Designing a minibinder against an Lrp/AsnC family transcriptional regulator

This site offers a binder a chemically mixed surface. Loops, strands and the start of a helix bring acidic side chains, exposed backbone groups and scattered nonpolar patches close together, and any polar group that the binder covers needs a partner to replace the water it loses.

The target, an Lrp/AsnC family regulator or possibly one domain of it, has this sequence: MKLDSKDIEILKILQKNCRITAKKIAEKIDSPISTVYAKIKKMEESKIILGYRAVLNAGKLGMGTTAFVLASVAYRVPGIEEPLSQVEIANKIALFPEVQEVHIISGDWDLLIKVKASDVHEIGEFVVNKLRKVKGIEKTLTCMVFKTAKETTEIPIFIKALSKSW

The 78-residue starting binder is: EETREVRVSVFDLDANKEYTAVGKAKGNTVDVDKRMGDYVLKRRVDFGNARSVMVRAKARNVETGEEKEVLVKVKRLN

Backbone model:
Amino acid sequence: MKLDSKDIEILKILQKNCRITAKKIAEKIDSPISTVYAKIKKMEESKIILGYRAVLNAGKLGMGTTAFVLASVAYRVPGIEEPLSQVEIANKIALFPEVQEVHIISGDWDLLIKVKASDVHEIGEFVVNKLRKVKGIEKTLTCMVFKTAKETTEIPIFIKALSKSW
Amino acid sequence: EETREVRVSVFDLDANKEYTAVGKAKGNTVDVDKRMGDYVLKRRVDFGNARSVMVRAKARNVETGEEKEVLVKVKRLN
């Protein structure tokens, strides 16, 4: 699906406030309401819009402690003949409710895991009692977050090319 | 040059598969030669001084010649 300038304006608005009505969006971008509705529906169907969620203040909900955990994955463990799959291990880790993100990365570590919990003790309990119990996790390094300057799901949407032909 | 052990992982996102093996690097390069079902991947990966690298590569279907993109991760084991 190719996005036109109206699609991009709608996305910019929705990333800031998804409770806004199609009527108000239409007013802001000078477009018929039916056009806005159709465009949003198409972007949902094409998976450009993956869903809508409230953005929560984790600190006010008692879950204000964030950590990033780096993990290495063993090539093989006793009792398993085939080499371990980083993807399968990452998917298992992703099932823990404390886990916000799991990524397979390059560098000295294999996985980068974002965790939110109530305090440092709970982060430690998760690492020792859950993460390190996953078969194939070799080493971990827990990086406690001191301060979060920015945490966002917003995608920077650019209109690079202007109107003229290319 | 001296050989080193590396972990070579090929991620085939279309088939949702990962192929991982130990390989031998000569200096800072490893030749990846891997059969993955109907596809073959041949790629020299230069990881320089990095502990690991991830590169995009093309695997070729042995019957049709069609190519698909895969991700190759190479990590030094020592």
């Amino acid at each position: 699906m190719k996005l036109d300038s109206k699609d991009i304006e709608i996305l910019k608005i929705l990333q800031k406030n998804c409770r806004i009505t199609a009527k108000k969006i239409a007013e802001k971008i000078d477009s018929p309401i039916s056009t806005v509705y159709a465009k949003i529906k198409k972007m949902e169907e094409s998976k450009i819009i993956l869903g809508y969620r409230a953005v929560l203040n984790a600190g006010k909900l008692g879950m204000g402690t964030t950590a990033f955990v780096l993990a290495s994955v063993a090539y093989r463990v006793p009792g398993i003949e085939e080499p371990l799959s980083q993807v399968e291990i990452a998917n298992k880790i992703a099932l823990f409710p404390e886990v916000q993100e799991v990524h397979i990365i390059s560098g000295d570590w294999d996985l980068l895991i974002k965790v939110k919990a109530s305090d440092v003790h709970e982060i430690g309990e998760f690492v020792v009692n859950k993460l390190r119990k996953v078969k194939g996790i070799e080493k971990t390094l827990t990086c406690m977050v001191f301060k979060t300057a920015k945490e966002t799901t917003e995608i920077p949407i650019f209109i690079k090319a202007l109107s003229k032909s290319w | 040059e001296e050989t080193r052990e590396v972990r070579v992982s090929v991620f085939d996102l279309d088939a949702n598969k990962e192929y991982t093996a130990v390989g031998k690097a000569k200096g800072n390069t490893v030749d990846v030669d891997k059969r993955m079902g109907d596809y073959v991947l041949k790629r020299r990966v230069d990881f320089g001084n990095a502990r690991s690298v991830m590169v995009r590569a093309k695997a070729r279907n042995v019957e049709t010649g069609e190519e698909k993109e895969v991700l190759v991760k190479v990590k030094r084991l020592n």

All structures and outcomes here come from computation, and none has been confirmed by experiment. Each design is made from, and compared with, the best one so far, called the parent.

At the start, binder residues S9, F11 and E18 face the target's S85 to V87 and I104. The binder's R7, T20 and V22 lie against target Y75, while its R51, S52, K73 and K75 meet the target segment from I105 to D110.

The first design combines N16->D and E18->D, and predicted binding is stronger. Both sit on the binder's second strand. N16 has no lasting contact, whereas D16 brushes target V87 and N91. D18 gives up the glutamate's hydrogen bond to the target Q86 side chain but keeps those to S85 and the backbone of Q86 and V87. A short carboxylate is a natural partner for the exposed amides at the start of a helix, though the two changes cannot be judged separately. This design becomes the parent.

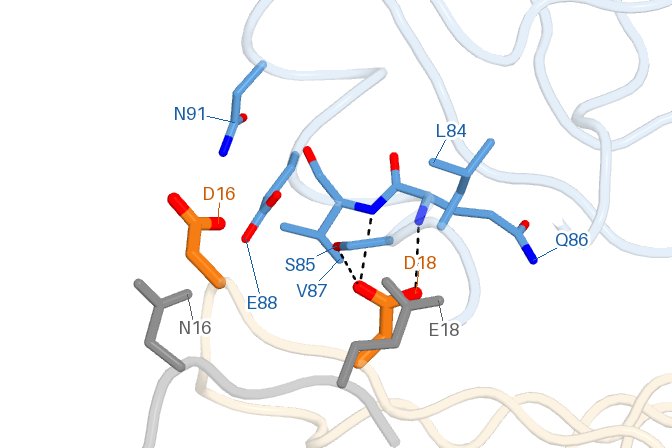
E18->D and N16->D near target S85, Q86, V87 and N91, with old side chains in gray, new ones in orange and target residues in blue. Only one of the repeated predictions is pictured each time, with dashes for its possible hydrogen bonds; the description keeps to bonds found in a majority of the models.

With D18->W, the binder is predicted to bind far more weakly. No reliable bound arrangement emerges, so there are no new contacts to read. The large indole probably fits poorly against target S85 to V87, and it cannot accept hydrogen bonds as the aspartate does. D18 stays.

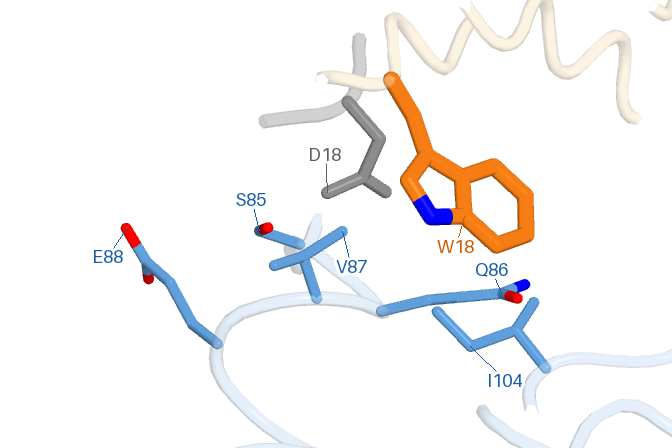
D18->W beside target S85, Q86, V87 and I104.

R51->E, in a binder loop, leaves computed binding about the same. The arginine forms a salt bridge with target D108, and the glutamate rests against that residue despite their like charges. This pairing seems to contribute little, perhaps because water screens it. The parent keeps R51.

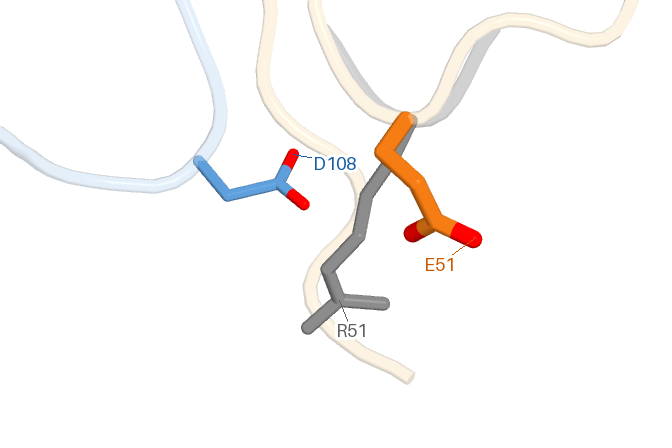
R51->E next to target D108.

When R7->I, K17->L and R51->L are made together, computed binding goes down sharply. The binder has no dependable placement on the target, and the design is dropped. In the parent, R7 on the first strand hydrogen-bonds to the backbone of target V73 and pairs with D110, neither of which an isoleucine side chain can do. Since K17 only grazes target V87 and position 51 tolerates a charge reversal, losing R7 is the likeliest cause, although it is not tested alone.

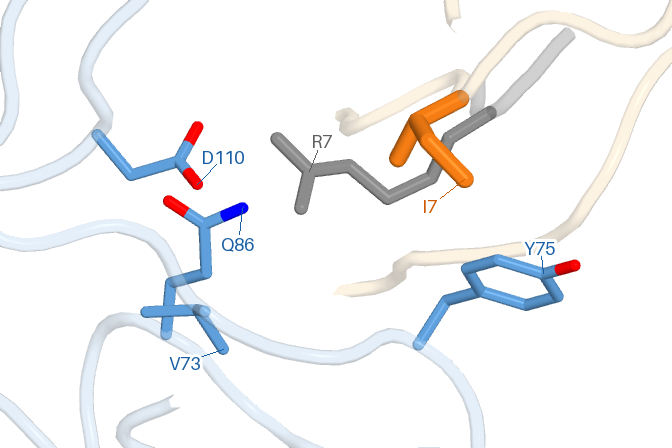
R7->I among target V73, Y75, Q86 and D110.

For K73->E, on the binder's sixth strand, predicted binding is weaker. The lysine donates hydrogen bonds to the backbone of target I105, G107 and W109 and forms a salt bridge with D110. Glutamate still touches target S106 but loses these bonds and puts a negative charge near D110. The loop appears to favor an ammonium group here, and K73 is retained.

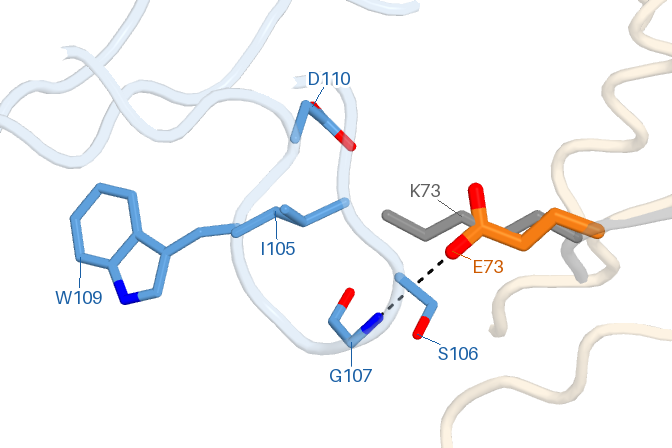
K73->E at the target segment containing I105, S106, G107, W109 and D110.

The design carrying V22->I is predicted to bind more tightly. This second-strand residue lies against target Y75 before and after, although a backbone hydrogen bond to the tyrosine disappears. The extra carbon may cover the aromatic ring better while keeping the branched shape that suits a strand. I22 passes into the new parent.

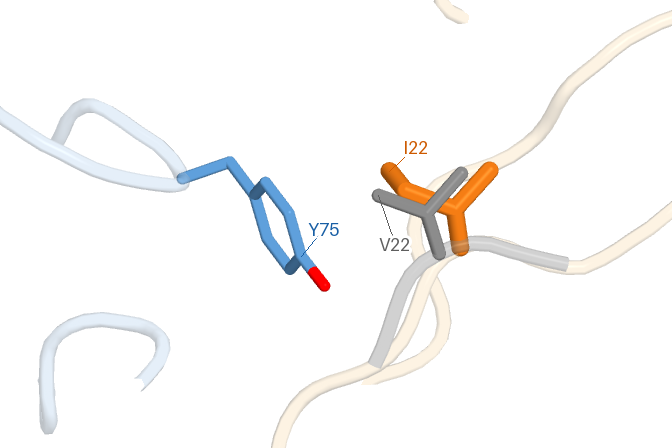
V22->I against target Y75.

Next come K17->R, D18->E and A21->K, all on the second strand, and predicted binding is much weaker. R17 and K21 lose their predecessors' faint contacts with target V87 and Y75. E18 keeps the aspartate's bonds and adds one to target Q86, but binder D16 loses a hydrogen bond that it makes to target N91 in the parent. The longer acid may displace its neighbors, yet the contacts do not account for so large a fall, and no one change can be blamed. None is kept.

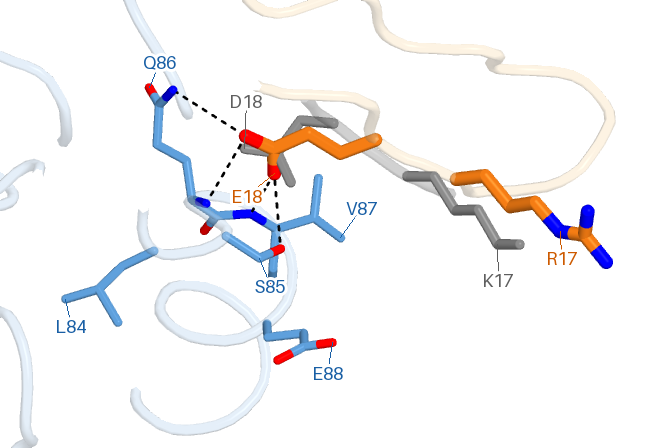
D18->E and K17->R near target S85, Q86, V87 and E88.

Combining K17->R, T20->E and K75->R makes no appreciable difference to predicted binding. R17 skims target V87 as the lysine does, and E20 stays against target Y75 while adding a hydrogen bond to Q86. Binder R75 reproduces the lysine's bond to the target D108 backbone and its salt bridge with D110, although binder R7 loses its own bridge to D110. Either basic residue seems workable at position 75, unless opposing effects cancel. The parent is unchanged.

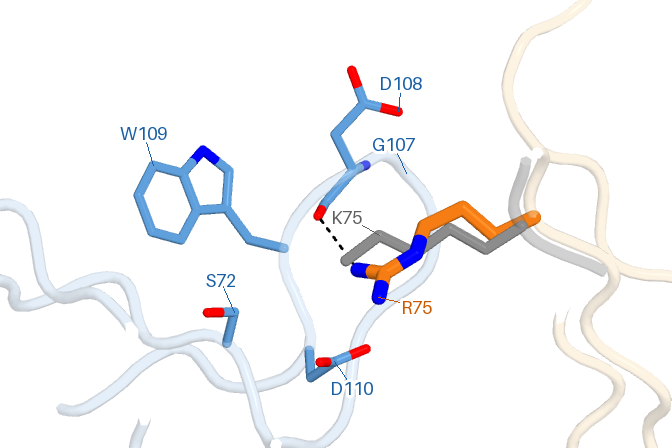
K75->R beside target G107, D108, W109 and D110.

With D18->S, I22->W and K73->N, computed binding goes down steeply. The complex has no trustworthy structure, and the design is set aside. Serine removes the charge facing target S85 to V87, tryptophan adds bulk beside target Y75, and asparagine lacks the reach and charge that lysine brings to target D110. Any of these could contribute.

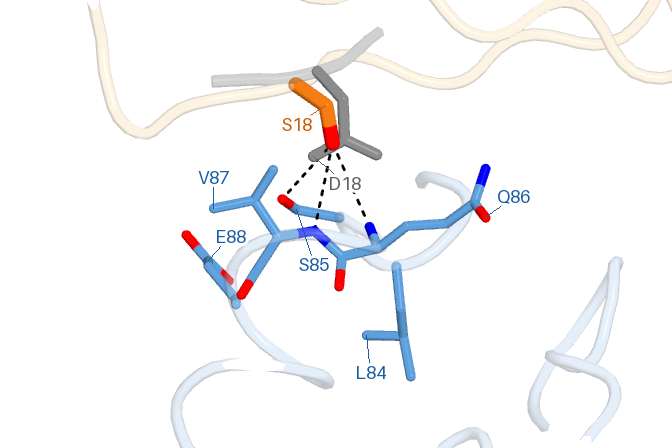
D18->S near target S85, Q86 and V87.

T20->P gives a binder that is predicted to bind more weakly. The side chain leaves target Y75 for P83 and L84, and binder S9 loses its hydrogen bond to target Q86. Proline has no backbone amide hydrogen and restricts the chain, so it probably distorts the second strand. T20 remains.

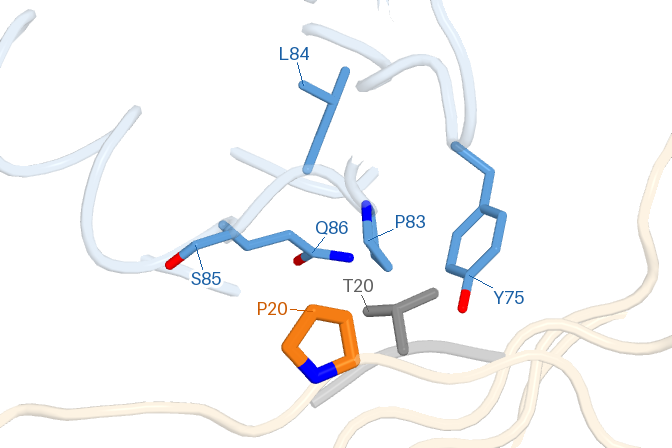
T20->P among target Y75, P83, L84 and Q86.

Pairing I22->V with K73->Y makes predicted binding far weaker. V22 still touches target Y75 but undoes an earlier gain. Binder Y73 reaches target S106 and bonds to the G107 backbone, while losing the lysine's links to I105, W109 and D110. Both changes plausibly cost something, and both are discarded.

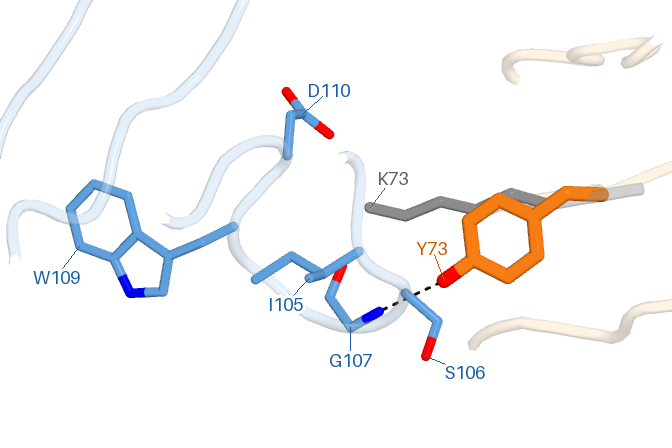
K73->Y beside target I105, S106, G107, W109 and D110.

After G23->M, K26->R and F47->L, computed binding goes up. Positions 23 and 26 are on the second strand and 47 is in a loop, and none has a persistent target contact before or after. The contacts do not explain the gain, which might arise within the binder's own fold. All three changes enter the parent.

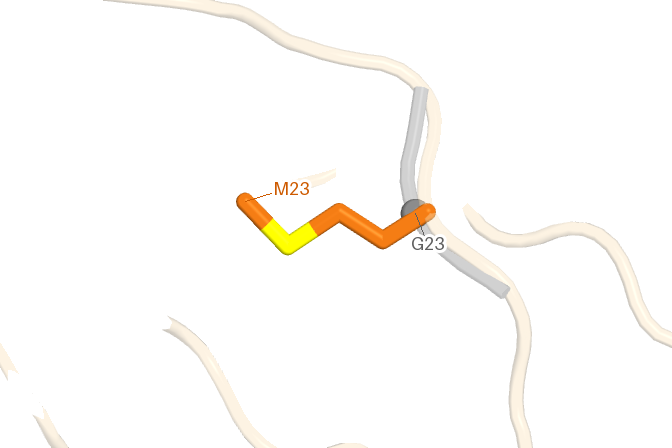
G23->M, with no target residue close enough to be drawn.

With K73->Q alone, the design is predicted to bind much more weakly. Glutamine hydrogen-bonds to target Q86 and the I105 backbone but loses the links to G107, W109 and D110, and binder S52 also lets go of G107. Since a neutral residue fares badly too, repulsion cannot be the whole explanation for the glutamate result. The shared problem appears to be loss of the lysine's charged tip, so K73 stays.

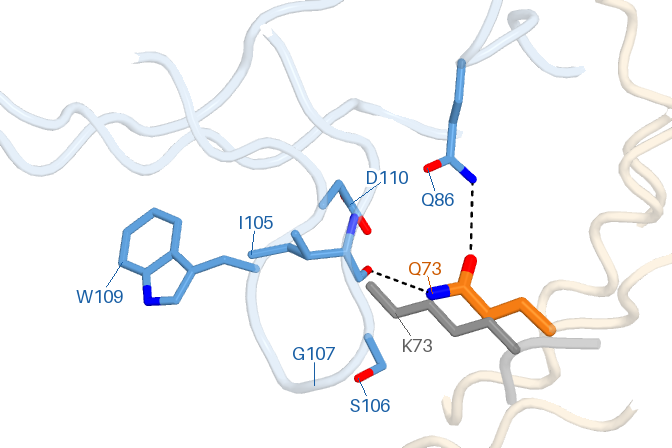
K73->Q near target Q86, I105, G107, W109 and D110.

For E1->S, T20->P and V30->A together, predicted binding is far weaker. The binder's position on the target is too uncertain to interpret. E1, at the chain's start, and V30, on the third strand, have no stable target contact in the parent. Proline at 20 is already unfavorable alone, and trimming V30 may further unsettle the fold. The parent stands.

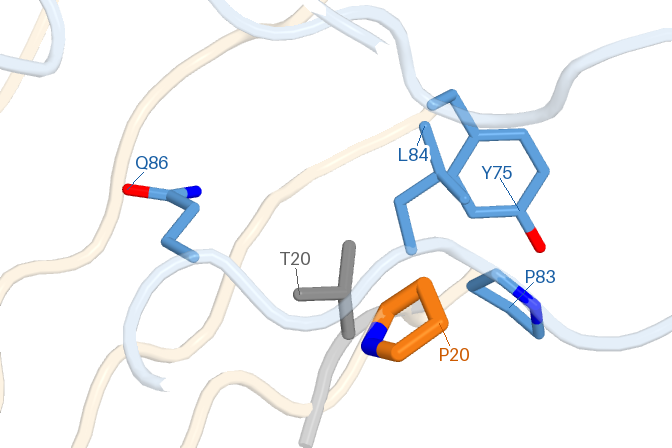
T20->P, laid onto the parent's pose, near target Y75, P83, L84 and Q86.

E5->P with K24->E makes computed binding go up. These residues, on the first and second strands, make no sustained contact with the target in either form, so the contacts offer no explanation. A shift in the binder's shape or stiffness is possible. Both changes are kept.

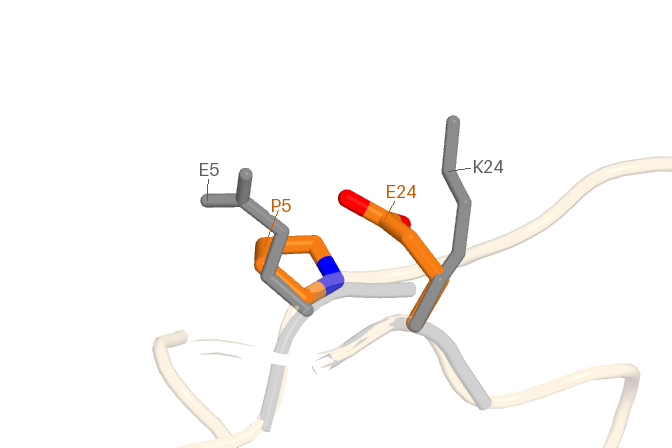
E5->P and K24->E, with no target residue near enough to be drawn.

This last design is the best overall, with a confidently modelled interface and much stronger predicted binding than the start. It carries E5->P, N16->D, E18->D, V22->I, G23->M, K24->E, K26->R and F47->L, and its sequence is: EETRPVRVSVFDLDADKDYTAIMEARGNTVDVDKRMGDYVLKRRVDLGNARSVMVRAKARNVETGEEKEVLVKVKRLN

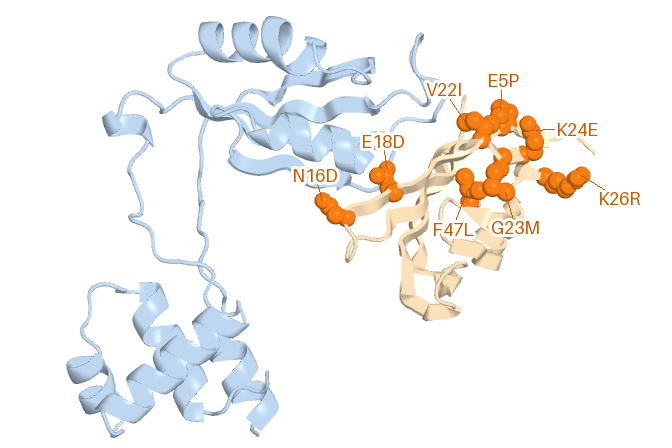
The final complex, with the target in pale blue, the binder in pale orange and side chains that differ from the start as orange spheres.

For this target, the predictions most clearly favor lysine at binder position 73, where it meets the backbone of the target's I105 to W109 segment and pairs with D110. They also favor aspartate at binder position 18 against target S85 to V87, alongside D16 near target N91, and isoleucine at 22 against target Y75. Binder R7 and a basic residue at 75 line the same acidic patch as K73 and look worth keeping, though neither is tested alone. Binder S9 and F11 stay beside target Q86 and are never varied, while position 51 accepts either charge. The predictions argue against tryptophan at 18, proline at 20, and acidic or neutral replacements for K73. Changes away from the interface can also improve predicted binding, for reasons the contacts do not reveal.